# Shaping a helical minibinder around a tryptophan

A tryptophan projects from a strand of the target, an MmcQ/YjbR family DNA-binding protein from Pseudomonadota. In the starting model, the second and third helices of a 94-residue minibinder gathered around its broad indole ring. All structures and binding effects described here were computed; none were measured.

Target sequence: MTRLAAFDTFCARLPGSYMVVQWGGSHVHKVGPKMFAVGGGFPGEDGYVFKATPLAFQVLREQRVAIRAPYLPRGNWLRVEGGAMSNKELFANIEQSYRMVVASLPRAEKAKLGG

Starting binder sequence: SEAKALRKELRKALKDLKKIAKKLRKEVRAKGFKEEEDDELDYFFGFMDDLMRRAKKLVKNGSEDTKGLRQLIRVLKAMHKEAEEVLEAFKAMN

In silico complex, binder last:
């Protein structure tokens, strides 16, 4: 199983999540109207994007494990390139990203996740 | 040459994407959105701008990488189609 396939499989287990292919091939994982993780994309562009807590945003950048996600100047979105993080660590960050995004959803959207 | 033909095709795809990107930015602004204040719009425009910059560089430098040229042409055309869909969605807003 490729890392991208493992990433897609993990994201798909999150309640109410779905994936669309956007931006010329990126696997964009969403819950309700909002994205929480991005992987794959343009050939030669290796990396995974997720929303981070303020602490993780600071720490992972200081450790040079992650950079601020390109093109996302607001929020604490990080990009982790291949090999910089284990799958276990990556998926823990993605789950946290999902939880934060769900917490920000309108009440009606959260109600849909109850099923 | 194959590379020369592909660079010509890339230049056309680049020109087409520049046109739709300009129309889209205008429509987004007209509807009261700022691309830097919406995560998905910010990512979308940033990625599109990066692709256009790469395409411009390959054309200017006379790239002979036919595989890379074909890949970038495909991605630019996919992005153009995506931009058309987003533009239509914004035009349909009140």
């Amino acid at each position: 199983m490729t890392r991208l396939a493992a990433f897609d499989t993990f994201c798909a287990r999150l309640p109410g999540s779905y994936m669309v292919v956007q931006w010329g091939g990126s696997h964009v994982h969403k819950v309700g109207p909002k994205m929480f993780a991005v992987g794959g994309g343009f050939p030669g562009e290796d990396g995974y994007v997720f929303k981070a807590t303020p602490l993780a945003f600071q720490v992972l950048r200081e450790q040079r494990v992650a950079i601020r996600a390109p093109y996302l100047p607001r929020g604490n979105w990080l990009r982790v390139e291949g090999g910089a993080m284990s799958n276990k660590e990556l998926f823990a960050n993605i789950e946290q990203s999902y939880r934060m995004v769900v917490a920000s959803l309108p009440r009606a959207e959260k109600a849909k996740l109850g099923g | 040459s194959e590379a020369k033909a592909l660079r010509k095709e890339l230049r056309k795809a680049l020109k087409d994407l520049k046109k739709i990107a300009k129309k889209l930015r205008k429509e987004v602004r007209a509807k009261g959105f700022k691309e830097e204040e919406d995560d998905e719009l910010d990512y979308f425009f940033g990625f599109m701008d990066d692709l256009m910059r790469r395409a411009k560089k390959l054309v200017k430098n006379g790239s002979e990488d036919t595989k890379g040229l074909r890949q970038l042409i495909r991605v630019l055309k996919a992005m153009h189609k995506e931009a058309e869909e987003v533009l239509e969605a914004f035009k349909a807003m009140n």

That tryptophan, W23, met binder residues Y43, F44 and F47 from helix 2, and M79 and E82 from helix 3. The binder also reached two target loops, one carrying F42, P43 and E45, the other Y71, L72, P73 and R74. Each design below was made from the running best, initially the starting binder, and compared with it.

## Design 1: D50I/L72V/E82I

The D50I/L72V/E82I variant's predicted affinity sank below that of the running best. Binder D50 had rested against target Y71, and binder L72 against target F42. Binder E82 had lain along target Q22 and W23 while hydrogen bonding to the backbone of W23 and G24, which an isoleucine side chain cannot do. The variant could not be placed reliably on the target, so its contacts were unknown and no single replacement could be blamed.

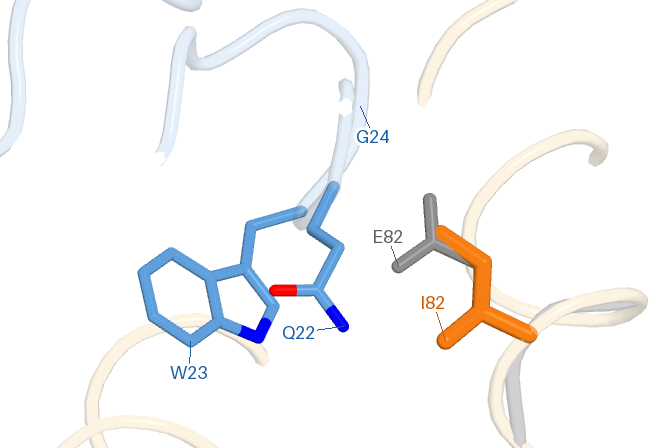
E82I near target Q22, W23 and G24, with the variant laid onto the earlier design's pose, the old side chain gray, the new one orange and target residues blue. These views use one predicted model apiece and draw its polar contacts as dashes; the description keeps to bonds found in a majority of the models.

## Design 2: E40L/R54M/V75S

For the E40L/R54M/V75S variant, the interface was predicted to bind worse. Binder E40 and R54 had formed salt bridges with target K30 and E45, respectively, while R54 and V75 had both leaned on target F42. The replacements removed those charges and put a small polar group where valine had met an aromatic ring. Any of these changes might have hurt, but no dependable pose emerged to distinguish them.

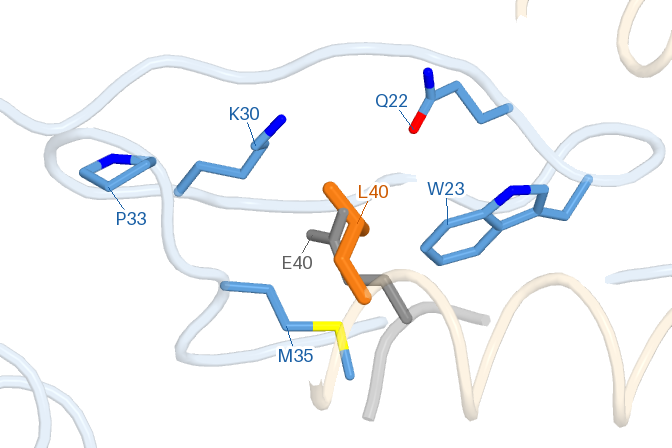
E40L with target Q22, W23, K30, P33 and M35.

## Design 3: E82D

Introducing E82D left predicted binding steady, and the starting binder remained the running best. Aspartate carries the same carboxylate as glutamate on a chain one carbon shorter. It kept the hydrogen bond to the backbone of target W23, but gave up the bond to G24 and the packing against Q22 and W23. This suggested that the surviving polar contact mattered more than the extra reach.

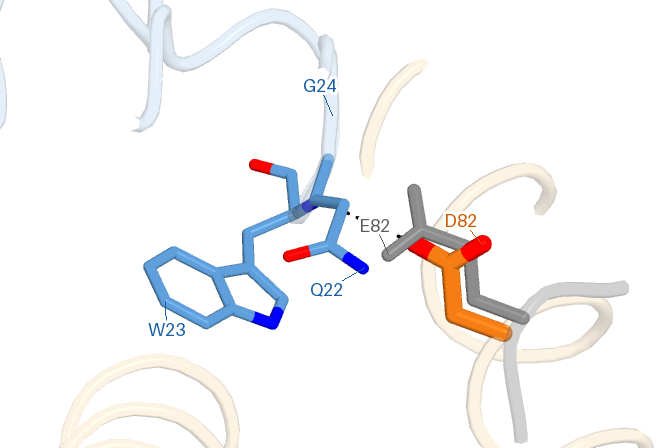
E82D beside target Q22, W23 and G24.

## Design 4: L72F

The L72F variant's computed affinity stayed about level with the running best. On binder helix 3, phenylalanine lay against target F42 just as leucine had, while elsewhere binder D39 lost its hydrogen bond to target W77. Pairing two aromatic rings apparently offered no net advantage over the existing hydrophobic contact, and leucine stayed.

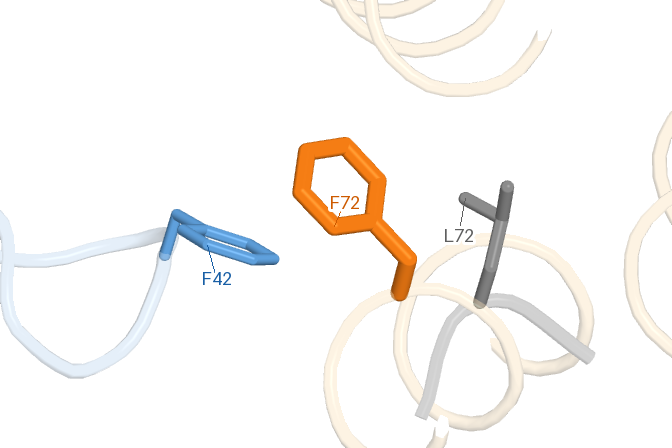
Binder replacement L72F beside target F42.

## Design 5: D42F/R54K/E82T

For D42F/R54K/E82T, the modelled interface bound worse. Binder D42 had touched target P73, and phenylalanine added considerable bulk there. Lysine kept the charge that R54 had offered target E45, though with less reach, and threonine removed the carboxylate that E82 had presented to the target backbone. Without a trustworthy pose, these remained possible causes that could not be separated.

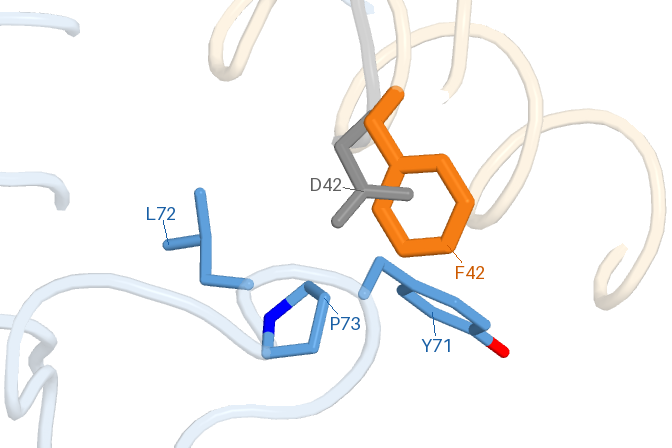
D42F with target Y71, L72 and P73.

## Design 6: E40R/F44Y/L72F

Introducing E40R/F44Y/L72F gave looser predicted binding. Arginine reversed the charge that had paired with target K30, and tyrosine added a hydroxyl to a ring that had lain against target W23. Since L72F alone had been neutral, suspicion fell on the other two replacements or on the combination. Repulsion from K30 was plausible, although the variant's placement was too uncertain to show it.

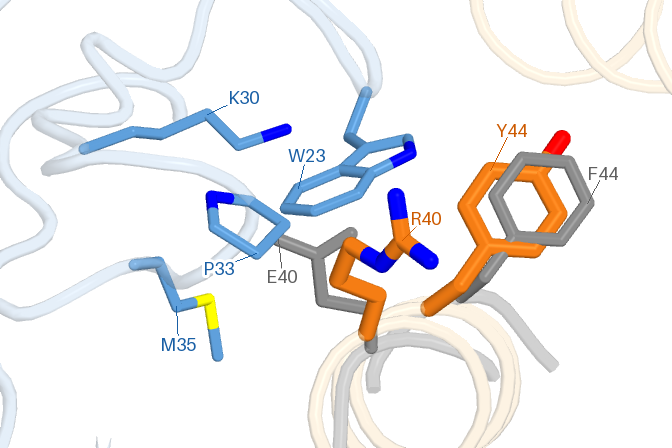
E40R and F44Y with target W23, K30, P33 and M35.

## Design 7: E40D

The E40D variant's expected affinity stayed level with the running best. The shorter aspartate still formed the salt bridge with target K30, suggesting that negative charge mattered more here than exact side-chain length. With nothing gained, the starting binder was retained.

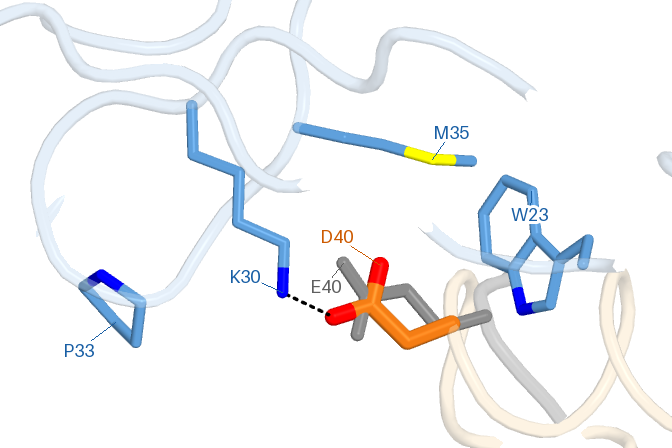
E40D near target W23, K30, P33 and M35.

## Design 8: D42S

For the D42S variant, the interface was predicted to bind far better. Aspartate at this helix 2 position had simply rested against target P73, whereas serine formed a hydrogen bond to the backbone of target Y71. A carboxylate is costly to shield from water when it has no polar partner. The small, neutral hydroxyl probably avoided that cost while fitting close enough to bond with the loop. D42S was carried forward.

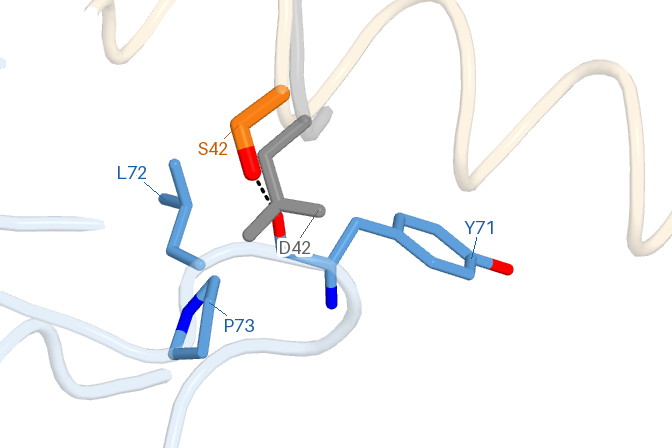
D42S alongside target Y71, L72 and P73.

## Design 9: F44M

Introducing F44M gave tighter predicted binding. Methionine took over phenylalanine's contact with target W23, and binder F47, one helical turn away, gained a contact with target G24. A flexible aliphatic chain may have settled against the indole more easily than a rigid ring, leaving its neighbor room to adjust. The running best now carried D42S/F44M.

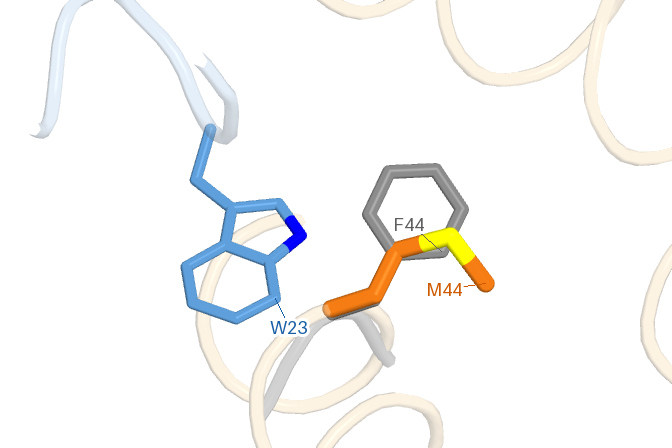
F44M beside target W23.

## Design 10: Y43D

The Y43D variant's predicted affinity sank far below the running best. Binder Y43 had nestled among target W23, M35, Y71 and L72, linking the central tryptophan to the neighboring loop. With aspartate, no reliable bound arrangement was found. The likely reason was twofold: a large packing surface disappeared, and a charge entered largely hydrophobic surroundings.

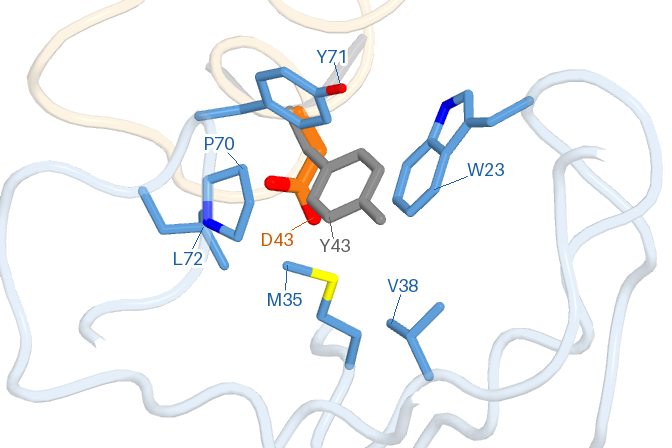
Y43D, laid onto the earlier design's pose, among target W23, M35, V38, P70, Y71 and L72.

## Design 11: D39L

For the D39L variant, the modelled interface bound about as well as before. Leucine preserved aspartate's contacts with target L72 and W77 and also reached M35. Elsewhere, binder E40 gained a hydrogen bond to target Q22, and binder F47 and D50 both met target F42. The added contacts did not explain the flat result, a reminder that a busier interface need not be a better one. D39 stayed.

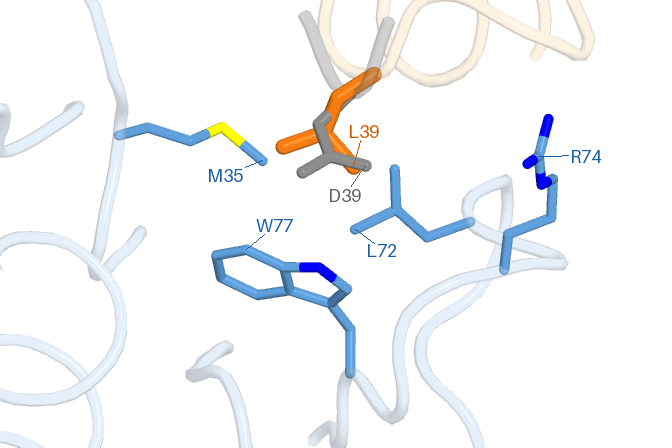
D39L with target M35, L72, R74 and W77.

## Design 12: E36D/D39Y/M79V

Introducing E36D/D39Y/M79V gave much looser predicted binding. Binder loop position 36 exchanged a backbone hydrogen bond with target R74 for a salt bridge. Tyrosine at 39 kept target W77 but left L72, touching G75 and hydrogen bonding to K51 instead. Valine at 79 still met target W23, now joined by binder V86, while binder E40 lost its contact with W23 and bonded to the backbone of target M35.

The bulkier residue at 39 and the shorter one at 79 may have shifted how the helices sat, but their separate effects were unknown.

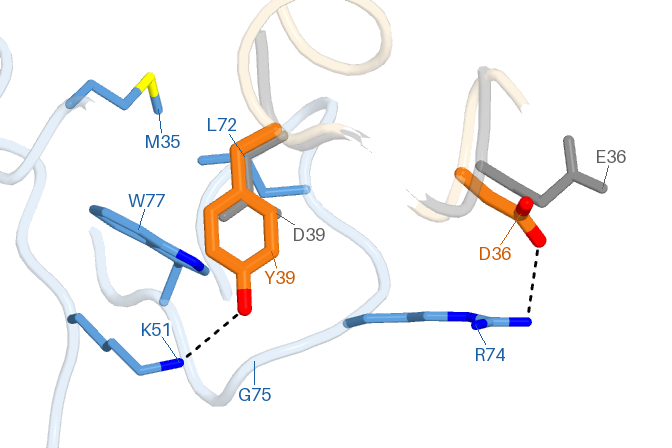
D39Y and E36D with target M35, K51, L72, R74, G75 and W77.

## Design 13: S42N

The S42N variant's computed affinity fell below the running best. Serine's hydrogen bond to the backbone of target Y71 disappeared, and asparagine only grazed Y71, L72 and P73. Binder D39 also lost contact with target W77. Polarity alone was apparently insufficient: an amide can form hydrogen bonds, but this larger group probably lacked the geometry for that one.

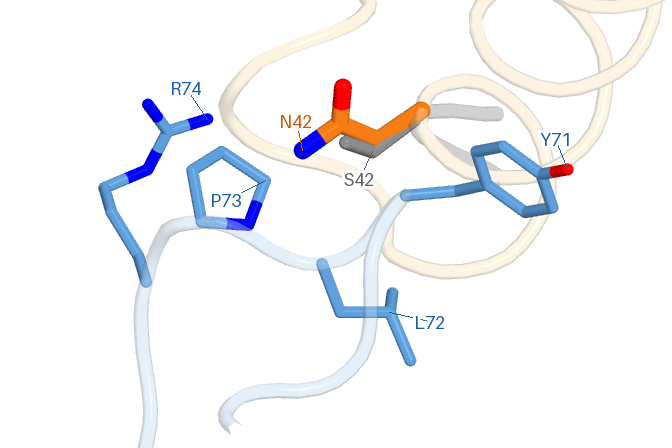
S42N near target Y71, L72, P73 and R74.

## Design 14: F47M

For the F47M variant, the interface was expected to bind worse. Phenylalanine had contacted target W23, G24 and Y71, and methionine retained only W23 and Y71. Although the same exchange had helped at binder position 44, position 47 faced two aromatic side chains, where a broad, flat ring probably filled the space better than a slender chain.

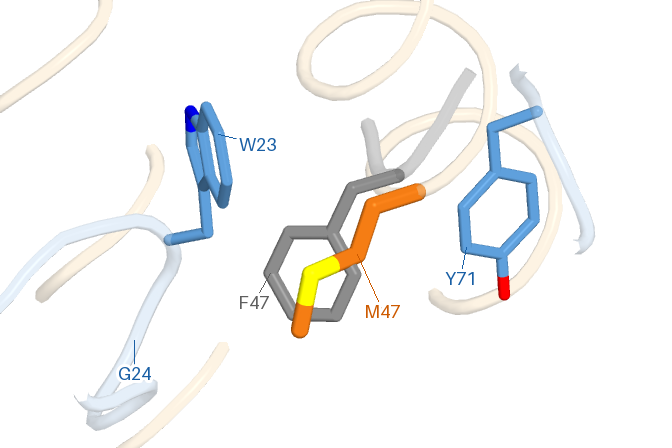
F47M among target W23, G24 and Y71.

## Design 15: E82H

Introducing E82H loosened predicted binding. Histidine still lay against target Q22 and W23, but lacked glutamate's hydrogen bond to the W23 backbone. Binder F47 also lost target G24, while binder V75 gained target P43. The contrast with E82D was instructive: keeping that bond without the packing had been tolerated, whereas keeping the packing without the bond was not. The bond therefore seemed the more valuable part.

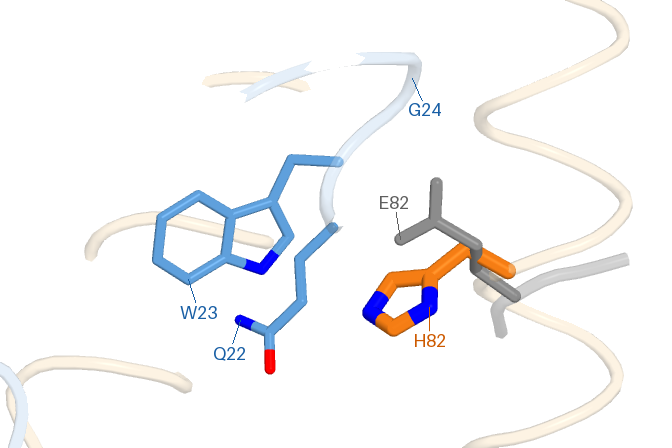
E82H beside target Q22, W23 and G24.

## Design 16: M44L/F47Y/L76M

The M44L/F47Y/L76M variant's predicted affinity rose above the running best. Leucine at 44 maintained an aliphatic contact with target W23. Tyrosine at 47 kept a ring against target W23 and Y71, though it no longer touched G24, and binder position 76 had no consistent target contact before or after. Elsewhere, binder E40 gained a hydrogen bond to target Q22, and binder V75 reached target P43.

Subtle repacking around W23 could account for the gain, but no replacement could be credited individually. All three were carried forward alongside D42S.

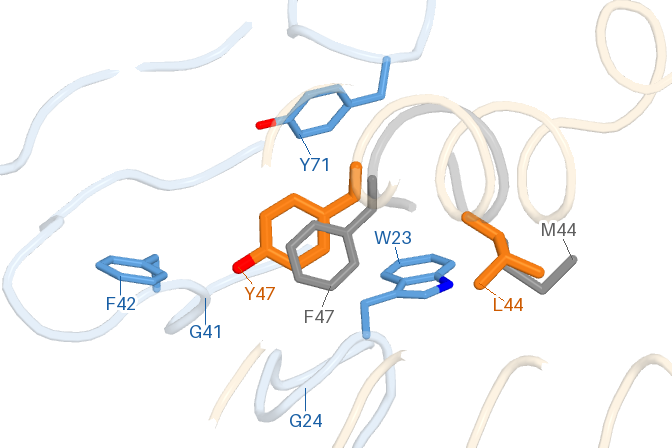
F47Y and M44L with target W23, G24, G41, F42 and Y71.

## Design 17: E36F/E40Y/Y47A

For E36F/E40Y/Y47A, the modelled interface bound far worse. Binder position 36 only brushed the target in either form. Tyrosine at 40 touched target Q22 and W23 and made a backbone hydrogen bond to W23, but forfeited the K30 salt bridge and the Q22 hydrogen bond. Alanine at 47 left target W23 and Y71 for F42.

Target F42 also gained binder D50 and R54 while losing binder L72 and V75. Further along helix 3, A78 met target G24 and E82 stopped packing against W23. This pattern suggested that the binder had shifted, perhaps through the combined loss of a ring and a charge pair.

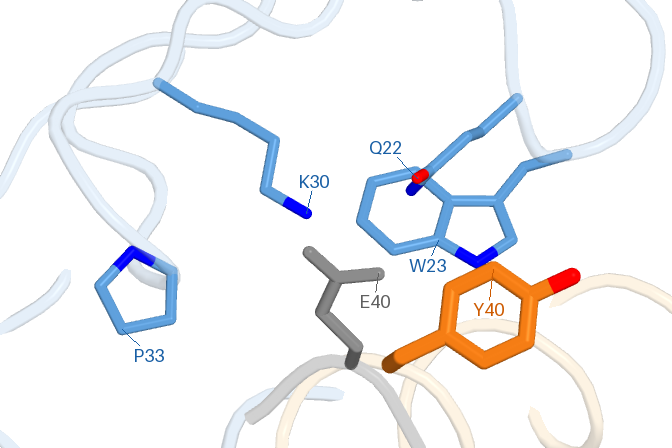
E40Y with target Q22, W23, K30 and P33.

## Design 18: K34N/S42E/Y47H

Introducing K34N/S42E/Y47H gave much looser predicted binding. Binder loop position 34 made no lasting target contact either way. Glutamate at 42 touched target P73 and formed a salt bridge with R74, but lost the bond to the Y71 backbone. Histidine at 47 still met target W23 and Y71, with a smaller, more polar ring. Binder L51 and V75 lost target F42 and P43, respectively. Earlier single replacements made both 42 and 47 plausible causes, and the new salt bridge evidently did not compensate.

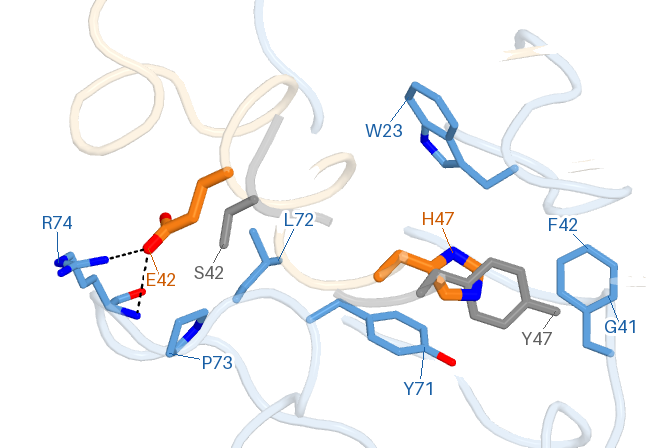
Y47H and S42E with target W23, F42, Y71, P73 and R74.

## The best design and what the target wants

The best overall was design 16, carrying D42S/F44L/F47Y/L76M relative to the start. It was predicted to bind far better than the starting binder, with a confidently modelled interface.

Final binder sequence: SEAKALRKELRKALKDLKKIAKKLRKEVRAKGFKEEEDDELSYLFGYMDDLMRRAKKLVKNGSEDTKGLRQLIRVMKAMHKEAEEVLEAFKAMN

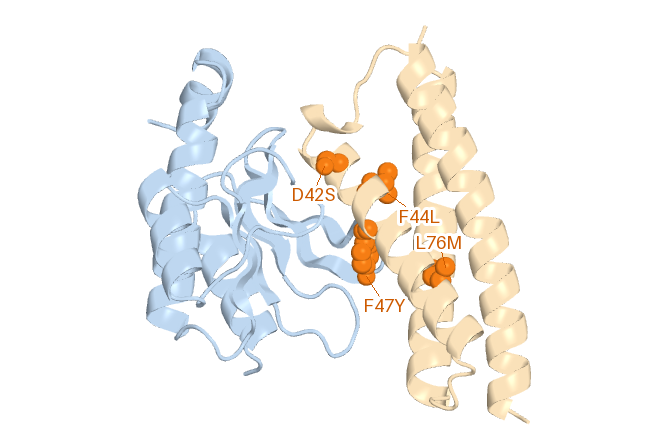
The whole final complex, with the target pale blue, the binder pale orange and side chains that differ from the start shown as orange spheres.

The predictions favor a binder that surrounds target W23 with hydrophobic side chains of suitable shape: tyrosine at binder position 43, an aliphatic leucine or methionine at 44, and phenylalanine or tyrosine at 47, with M79 completing the patch. Beside the target's Y71 loop, they favor a small serine at binder position 42 that can bond to the backbone, the replacement behind the largest predicted gain.

Around that center, they favor keeping acidic residues at binder positions 40 and 82, facing target K30 and the W23 backbone, and aspartate served about as well as glutamate at either. The best model also covered target F42 with binder L51, L72 and V75 and paired binder R54 with target E45, although their individual contributions were not established.

The predictions argue against aspartate at binder position 43, larger or charged residues at 42, losing the six-membered ring at 47, and giving up the backbone hydrogen bond made by 82. Extra hydrophobic bulk from D39L or L72F brought no predicted benefit.